Interviewer: What is the target, and where is the site?

Designer: It is a regulator of ribonuclease activity B domain-containing protein. The site lies mainly on strands mixing aromatic and acidic side chains, with helices alongside. All structures and outcomes here are computed, not measured.

Interviewer: The target sequence is: MDLEDTRNLFANLRENTDWDINGPLLWGYFFVHSSAEPLQALADHLQAQGYSFVELFEQEPEEGGAPFHVLHVERVEIHDEASLDRRNQAFAALAAEKGVEDYDGMDVGPAPALQ

The starting antibody Fv is: VH: EVQLVESGGGLVQPGGSLRLSCAASGFTFSDHYMNWVRQAPGKGLEWVGEIKTEYNGDTTHYAESVKGRFTISRDDSKNSLYLQMNSLKTEDTAVYYCARTTLIREKGHHTIKFDDPWGQGTTVTVSS VL: DIVMTQTPLSLSVTPGQPASISCKSSQSLIYSYNQNLFNWVLQKPGQSPQRLIYEATNRSSGVPDRFSGSGSGTDFTLKISRVEAEDVGVYYCMQLYYPYTFGQGTKLEIK

Backbone model:
Amino acid sequence: MDLEDTRNLFANLRENTDWDINGPLLWGYFFVHSSAEPLQALADHLQAQGYSFVELFEQEPEEGGAPFHVLHVERVEIHDEASLDRRNQAFAALAAEKGVEDYDGMDVGPAPALQ
Amino acid sequence: EVQLVESGGGLVQPGGSLRLSCAASGFTFSDHYMNWVRQAPGKGLEWVGEIKTEYNGDTTHYAESVKGRFTISRDDSKNSLYLQMNSLKTEDTAVYYCARTTLIREKGHHTIKFDDPWGQGTTVTVSS
Amino acid sequence: DIVMTQTPLSLSVTPGQPASISCKSSQSLIYSYNQNLFNWVLQKPGQSPQRLIYEATNRSSGVPDRFSGSGSGTDFTLKISRVEAEDVGVYYCMQLYYPYTFGQGTKLEIK
């Protein structure tokens, strides 16, 4: 996940939505690990930092391999390309620090009417 | 082969209660969110609610029309989904289907599939 | 609740001719990078519903390539390039933000 990916995200948002791109949006973040326990621990850490837990699910790879787990957390935030790139770098480092195999990036949706 | 089989439908009076079941096979039930969808006679489809998995605290979401009256539950050891319907109204008359939601994350892309197959449905009739 | 509005509600098509069904949502359904939480569902006479299209544009396994989905945000279209007799049924659009909602349905008939 690099700055070019972040620039492409914002370009797509400008082209494909009528959202206030410079205002609050619902940002989702995804982490991947072979087992659930490190992800549950990471979720607790992120919830203490003000992120909301959305889901933790198990998935089998398409090519037939060991199942893996995905953590999805979210928060209403204001980002630009630079701040999102910094968040992506920080979450990649956090995954490594917490023994989580991968930070798989983010998704974005419209801000809820009232938080 | 994935199979979902609903049961427990029948005739009930307004204000009554009924419990529907959905028996699942051919997939890992505990990994999937499960849904109830209904269809009143001659009408369109209406989502009733969804239950998430154990890792997600079995959290439920409901359509406003059934909130407070219907309860979705699951028993992963029996591969079964349930719908407890209380305070039934004539507008609850419908065929009730179960269906699963499959979550996929791949190549930085998150997919939510309201997945096939659905069950065959079970008929609930609420009439005096 | 997100309201899904389909047009037309009924469609009568000569076999071999194209068909087009529109669905509009009351809110944007964009989730991430042109990803829309939007499905097309078909219910054939006497059958349980089946998913035709997920993420607005992706055909489900086994769905013929004469079916195509397009659109993003609030405006979505299902096209059938050449209608066949087996395509009769009711077509629903569906969105996947809680609470999930369907359009009213479009009944496709052969004339």

Numbering is sequential along each chain; binder residues carry VH or VL, and the rest are the target's. Is binding preserved with VH G108→N + VL S28→N? The glycine grazes D104 and D107, the serine W19.

Designer: Essentially preserved, by prediction, so the start remains our reference, the best design so far. VH N108 only brushes M1 and VL N28 has no steady partner, so probably little is gained or lost.

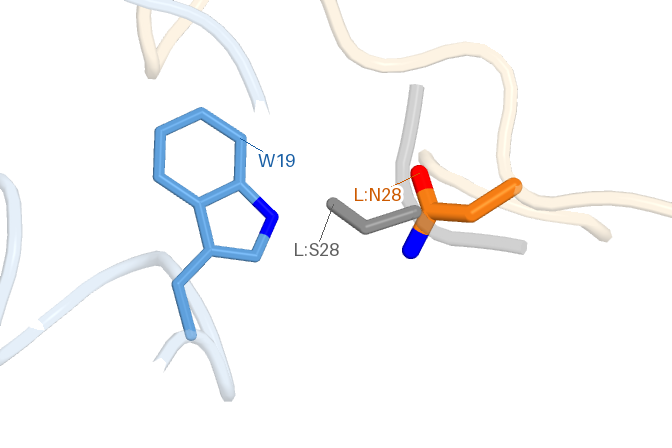
VL S28→N near W19, with the old side chain gray, the new orange and target residues blue. Here and below, any dashes link polar atoms that lie close in one sampled model; the description keeps to bonds found in a majority of the models.

Interviewer: VH Y55 rests against A36 and L56, VL I30 against N16 and T17. Weaker or stronger with VH Y55→S + VL I30→L?

Designer: Predicted far weaker, and the reference stays. No reliable pose emerges. Losing the tyrosine's bulk is a plausible cause, but this pair cannot establish that.

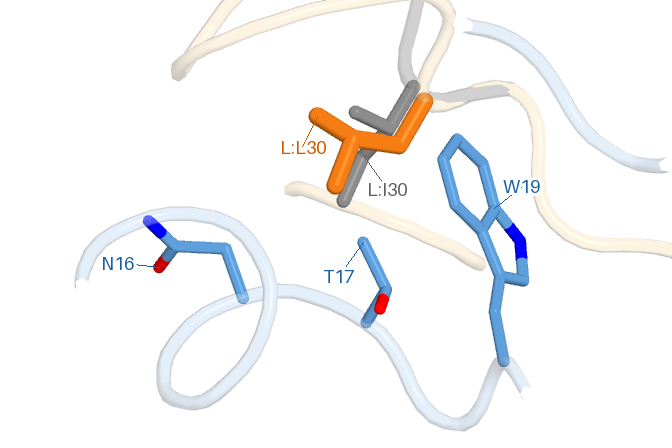
VL I30→L, laid onto the reference pose, with N16, T17 and W19.

Interviewer: In CDR-H3, VH R105 lies against F30 and V70 and forms salt bridges with D104 and D107. How does VH R105→Y change binding?

Designer: It greatly boosts predicted binding, and this becomes the reference. The pose shifts, and tyrosine keeps F30 and V70, adds F57 and hydrogen-bonds to D104. This largely hydrophobic patch apparently suits a ring with a polar tip better than a charge.

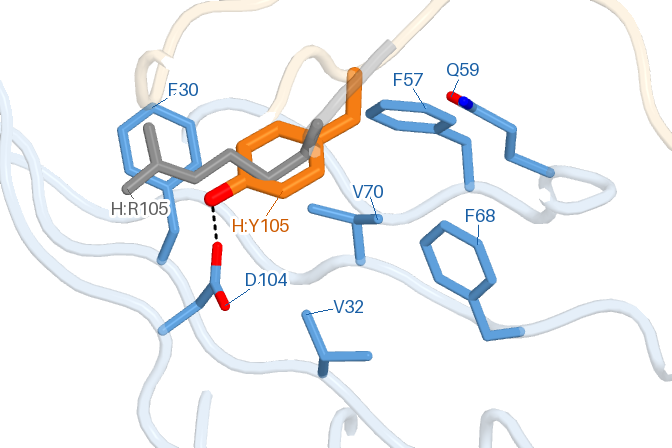
VH R105→Y with F30, F57, V70 and D104.

Interviewer: Characterise VH N56→S + VH H110→Y + VL S32→R. The asparagine touches F53 and hydrogen-bonds to L56's backbone, the histidine skims F30 and D107, and the serine hydrogen-bonds to D107.

Designer: Unfavourable: modelled binding suffers, so none is kept. VH Y110 meets F30, F57 and H72, and VL R32 pairs with E74 and D107, but VH S56 loses the backbone bond. VH K52 and VH H109 lose theirs too, and these losses may outweigh the gains.

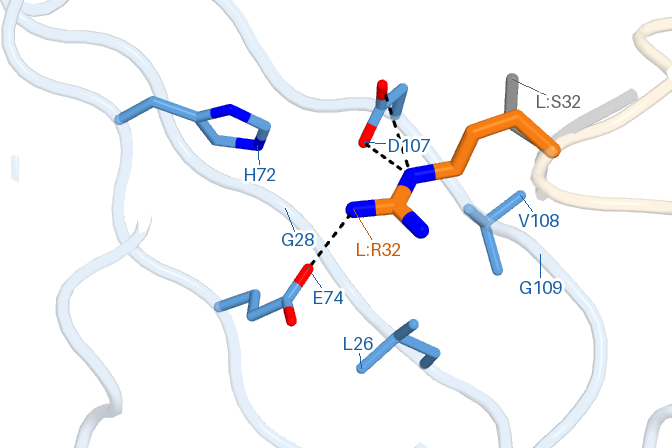
VL S32→R with L26, E74, D107 and V108.

Interviewer: Is VH T111→Q + VL Y31→M neutral? The threonine contacts F57; the tyrosine sits on L26 and H72 and hydrogen-bonds to E74.

Designer: No, it is predicted to be highly detrimental, and the reference stands. VH Q111 has no lasting contact, and VL M31 merely grazes V108, G109 and P110. Methionine cannot replace the hydroxyl's bond to E74, though either substitution could be responsible.

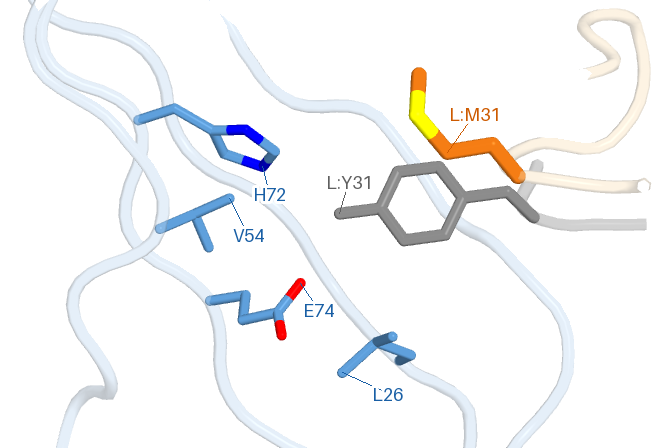
VL Y31→M with L26, H72 and E74.

Interviewer: VL I30 now rests on P110. Is binding preserved with VL I30→L alone?

Designer: Yes, essentially, in the prediction; the reference is unchanged. Leucine lightly touches W19 and P110. That tolerance points to VH Y55→S as the earlier problem, although the pose has since shifted.

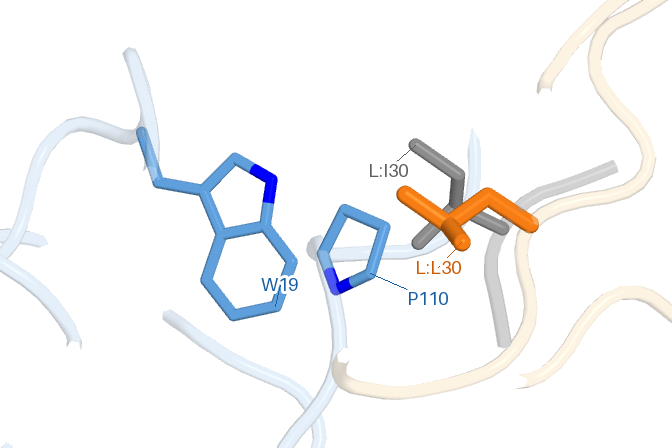
VL I30→L with W19 and P110.

Interviewer: VH H110 skims F30 and D107, while VL Y33 contacts L13, N16, T17 and V108's backbone. Weaker or stronger with VH H110→V + VL Y33→I?

Designer: Stronger, as computed, and both enter the reference. VH V110 settles against F30 and F57, VL I33 against N12 and T17. Valine may suit those phenylalanines better than polar histidine, but neither substitution can be credited alone.

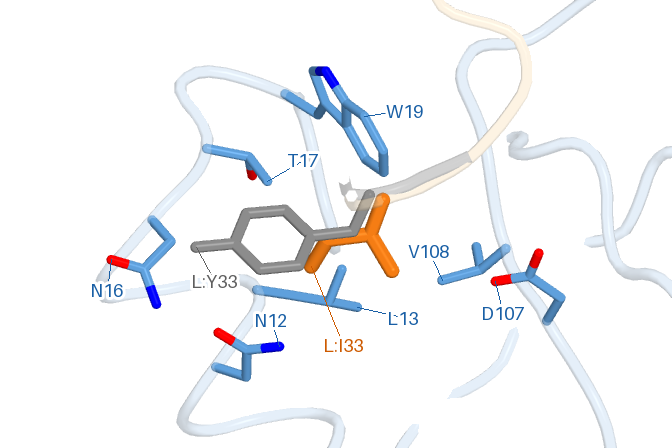
VL Y33→I with N12, L13, N16 and T17.

Interviewer: VH Y105 nestles among F30, V32, F57 and V70, bonding to D104. What does VH Y105→A do?

Designer: It sharply erodes predicted binding, so tyrosine stays. Alanine retains F57, V70 and a backbone hydrogen bond to Q59, but loses F30, V32 and D104. It is probably too small to fill the space.

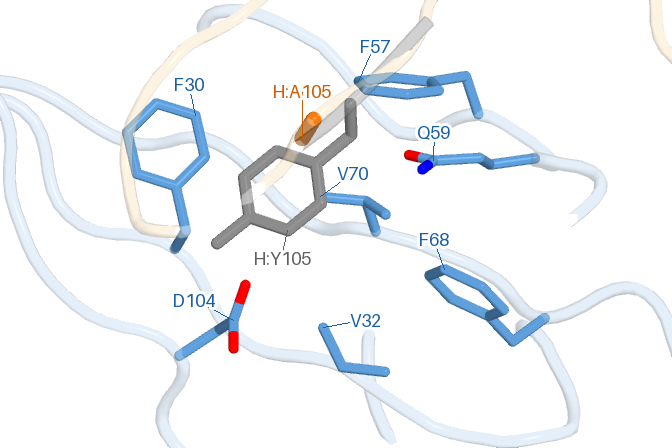
VH Y105→A with F30, V32, F57, V70 and D104.

Interviewer: Characterise VH D31→N + VH Y55→L + VH G108→R. The aspartate sits near E58 and E60, the tyrosine on A36, L56 and H69, and the glycine just reaches F30, M106 and D107.

Designer: Favourable: predicted binding improves, and all three are carried forward. VH N31 touches E58 without charge repulsion, and VH L55 keeps A36 and L56. VH R108 lies along F30, G105 and M106, hydrogen-bonding to D104's backbone. Both charge relief and added packing may contribute.

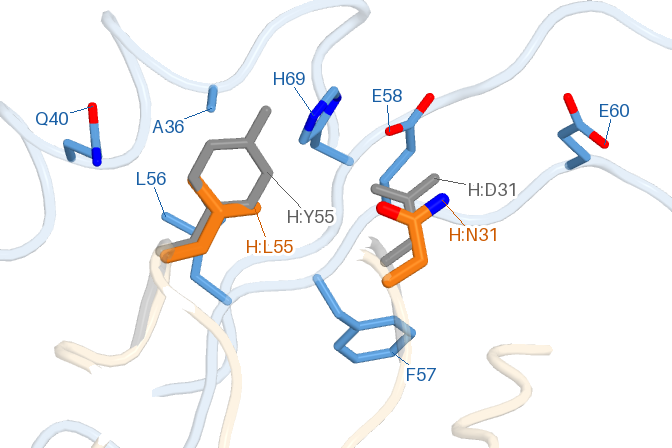
VH Y55→L + VH D31→N with A36, L56, E58 and E60.

Interviewer: Is VH K52→V + VH Y105→I + VH R108→K neutral? The lysine hardly reaches V54; the other two both engage F30 and D104.

Designer: No, it is computed to be detrimental, so the reference holds. VH V52 has no stable partner, VH I105 loses V32, F57 and D104, and VH K108 contacts only M1. Losing both hydrogen bonds to D104 is a likely factor.

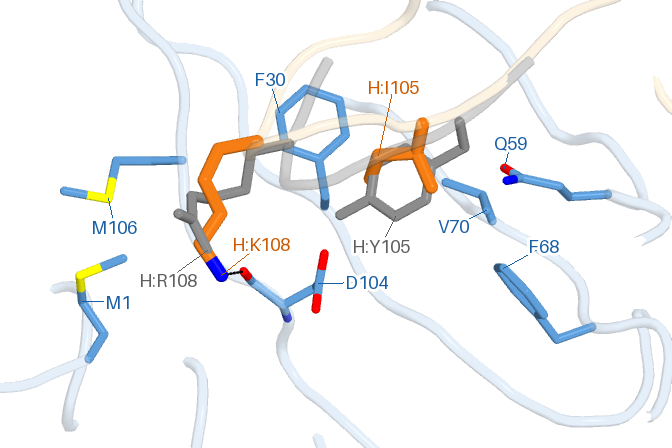
VH Y105→I + VH R108→K with M1, F30, V70 and D104.

Interviewer: VH V110 currently leans on F57. Does VH V110→I preserve binding?

Designer: Yes, predicted binding is about level, and valine stays. Isoleucine also reaches F30 and H72, while VH Y105 loses F68, perhaps offsetting the gain.

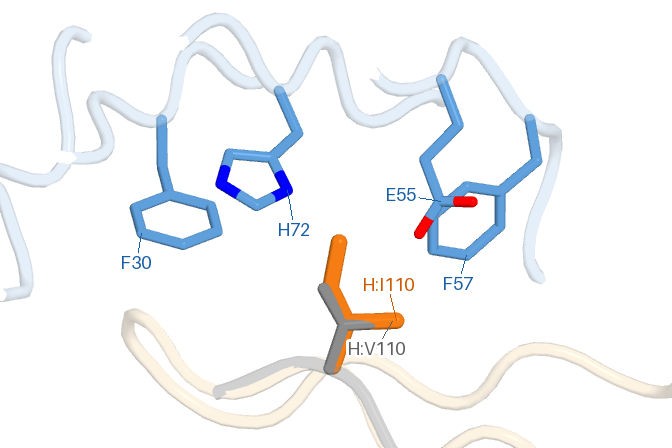
VH V110→I with F30, F57 and H72.

Interviewer: VH L103 lies against E55 and F57. Weaker or stronger with VH L103→Y?

Designer: Weaker in the model, so leucine remains. Tyrosine touches the same residues, and the contacts do not explain the drop.

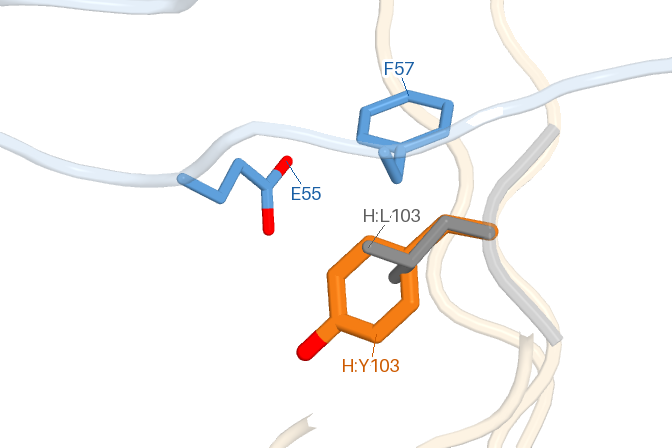
VH L103→Y with E55 and F57.

Interviewer: How does VH L103→G + VL Y31→N + VL I33→L change binding? The old residues contact E55 and F57, H72 and E74, and N12 and T17, respectively.

Designer: It severely erodes expected binding, and nothing is kept. The pose is too uncertain to read contacts from. Glycine and asparagine both remove packing surface, which might explain it.

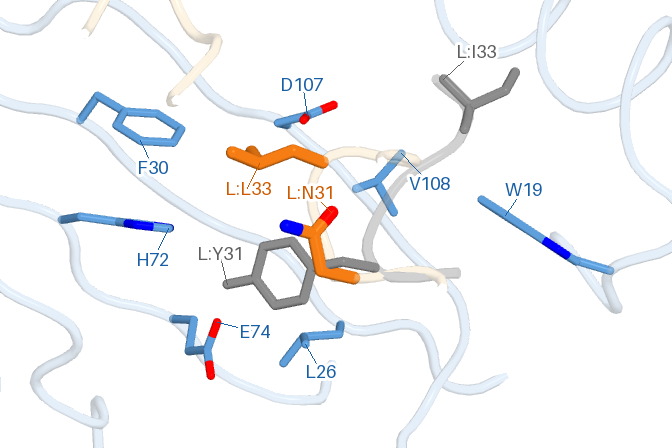
VL I33→L + VL Y31→N, laid onto the reference pose, with W19, H72 and E74.

Interviewer: Characterise VH L103→K + VH R108→W + VL S32→K. The leucine meets E55 and F57, the arginine F30 and D104 through M106, and the serine D107.

Designer: Neutral: predicted binding is about the same, and the reference stays. VH K103 forms a salt bridge with E55, VL K32 does so with E74 and D107, and VH W108 keeps F30 and the bond to D104's backbone. Packing lost by VH L55 and VH Y105 may cancel the gains.

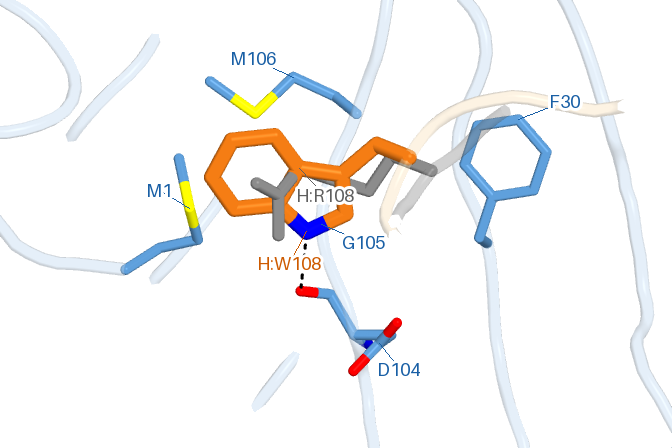
VH R108→W with M1, F30, D104 and M106.

Interviewer: Which design is best overall?

Designer: The one carrying VH D31→N + VH Y55→L + VH R105→Y + VH G108→R + VH H110→V + VL Y33→I. It is predicted to bind far better than the start, with a confidently modelled interface.

Its sequence is: VH: EVQLVESGGGLVQPGGSLRLSCAASGFTFSNHYMNWVRQAPGKGLEWVGEIKTELNGDTTHYAESVKGRFTISRDDSKNSLYLQMNSLKTEDTAVYYCARTTLIYEKRHVTIKFDDPWGQGTTVTVSS VL: DIVMTQTPLSLSVTPGQPASISCKSSQSLIYSINQNLFNWVLQKPGQSPQRLIYEATNRSSGVPDRFSGSGSGTDFTLKISRVEAEDVGVYYCMQLYYPYTFGQGTKLEIK

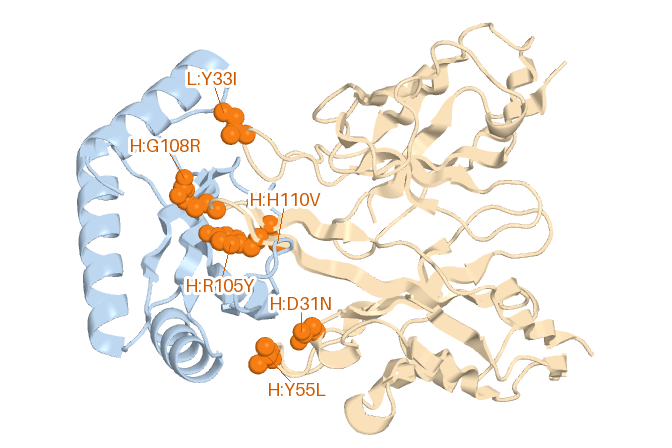
The whole complex, target pale blue and binder pale orange, with side chains that differ from the start as orange spheres.

Interviewer: What does this target want from a binder?

Designer: Above all, the predictions favour tyrosine at VH 105, covering F30, F57 and V70 while bonding to D104. Nearby, they favour leucine over tyrosine at VH 103 and accept valine or isoleucine at VH 110.

Grouped substitutions give less certain support to a large hydrogen-bond donor at VH 108, a neutral VH 31, hydrophobic bulk at VH 55, asparagine at VH 56, tyrosine at VL 31 and isoleucine at VL 33. The predictions argue against shrinking the central tyrosine, and against relying on salt bridges: despite the acidic surface, the designs that add them fare no better.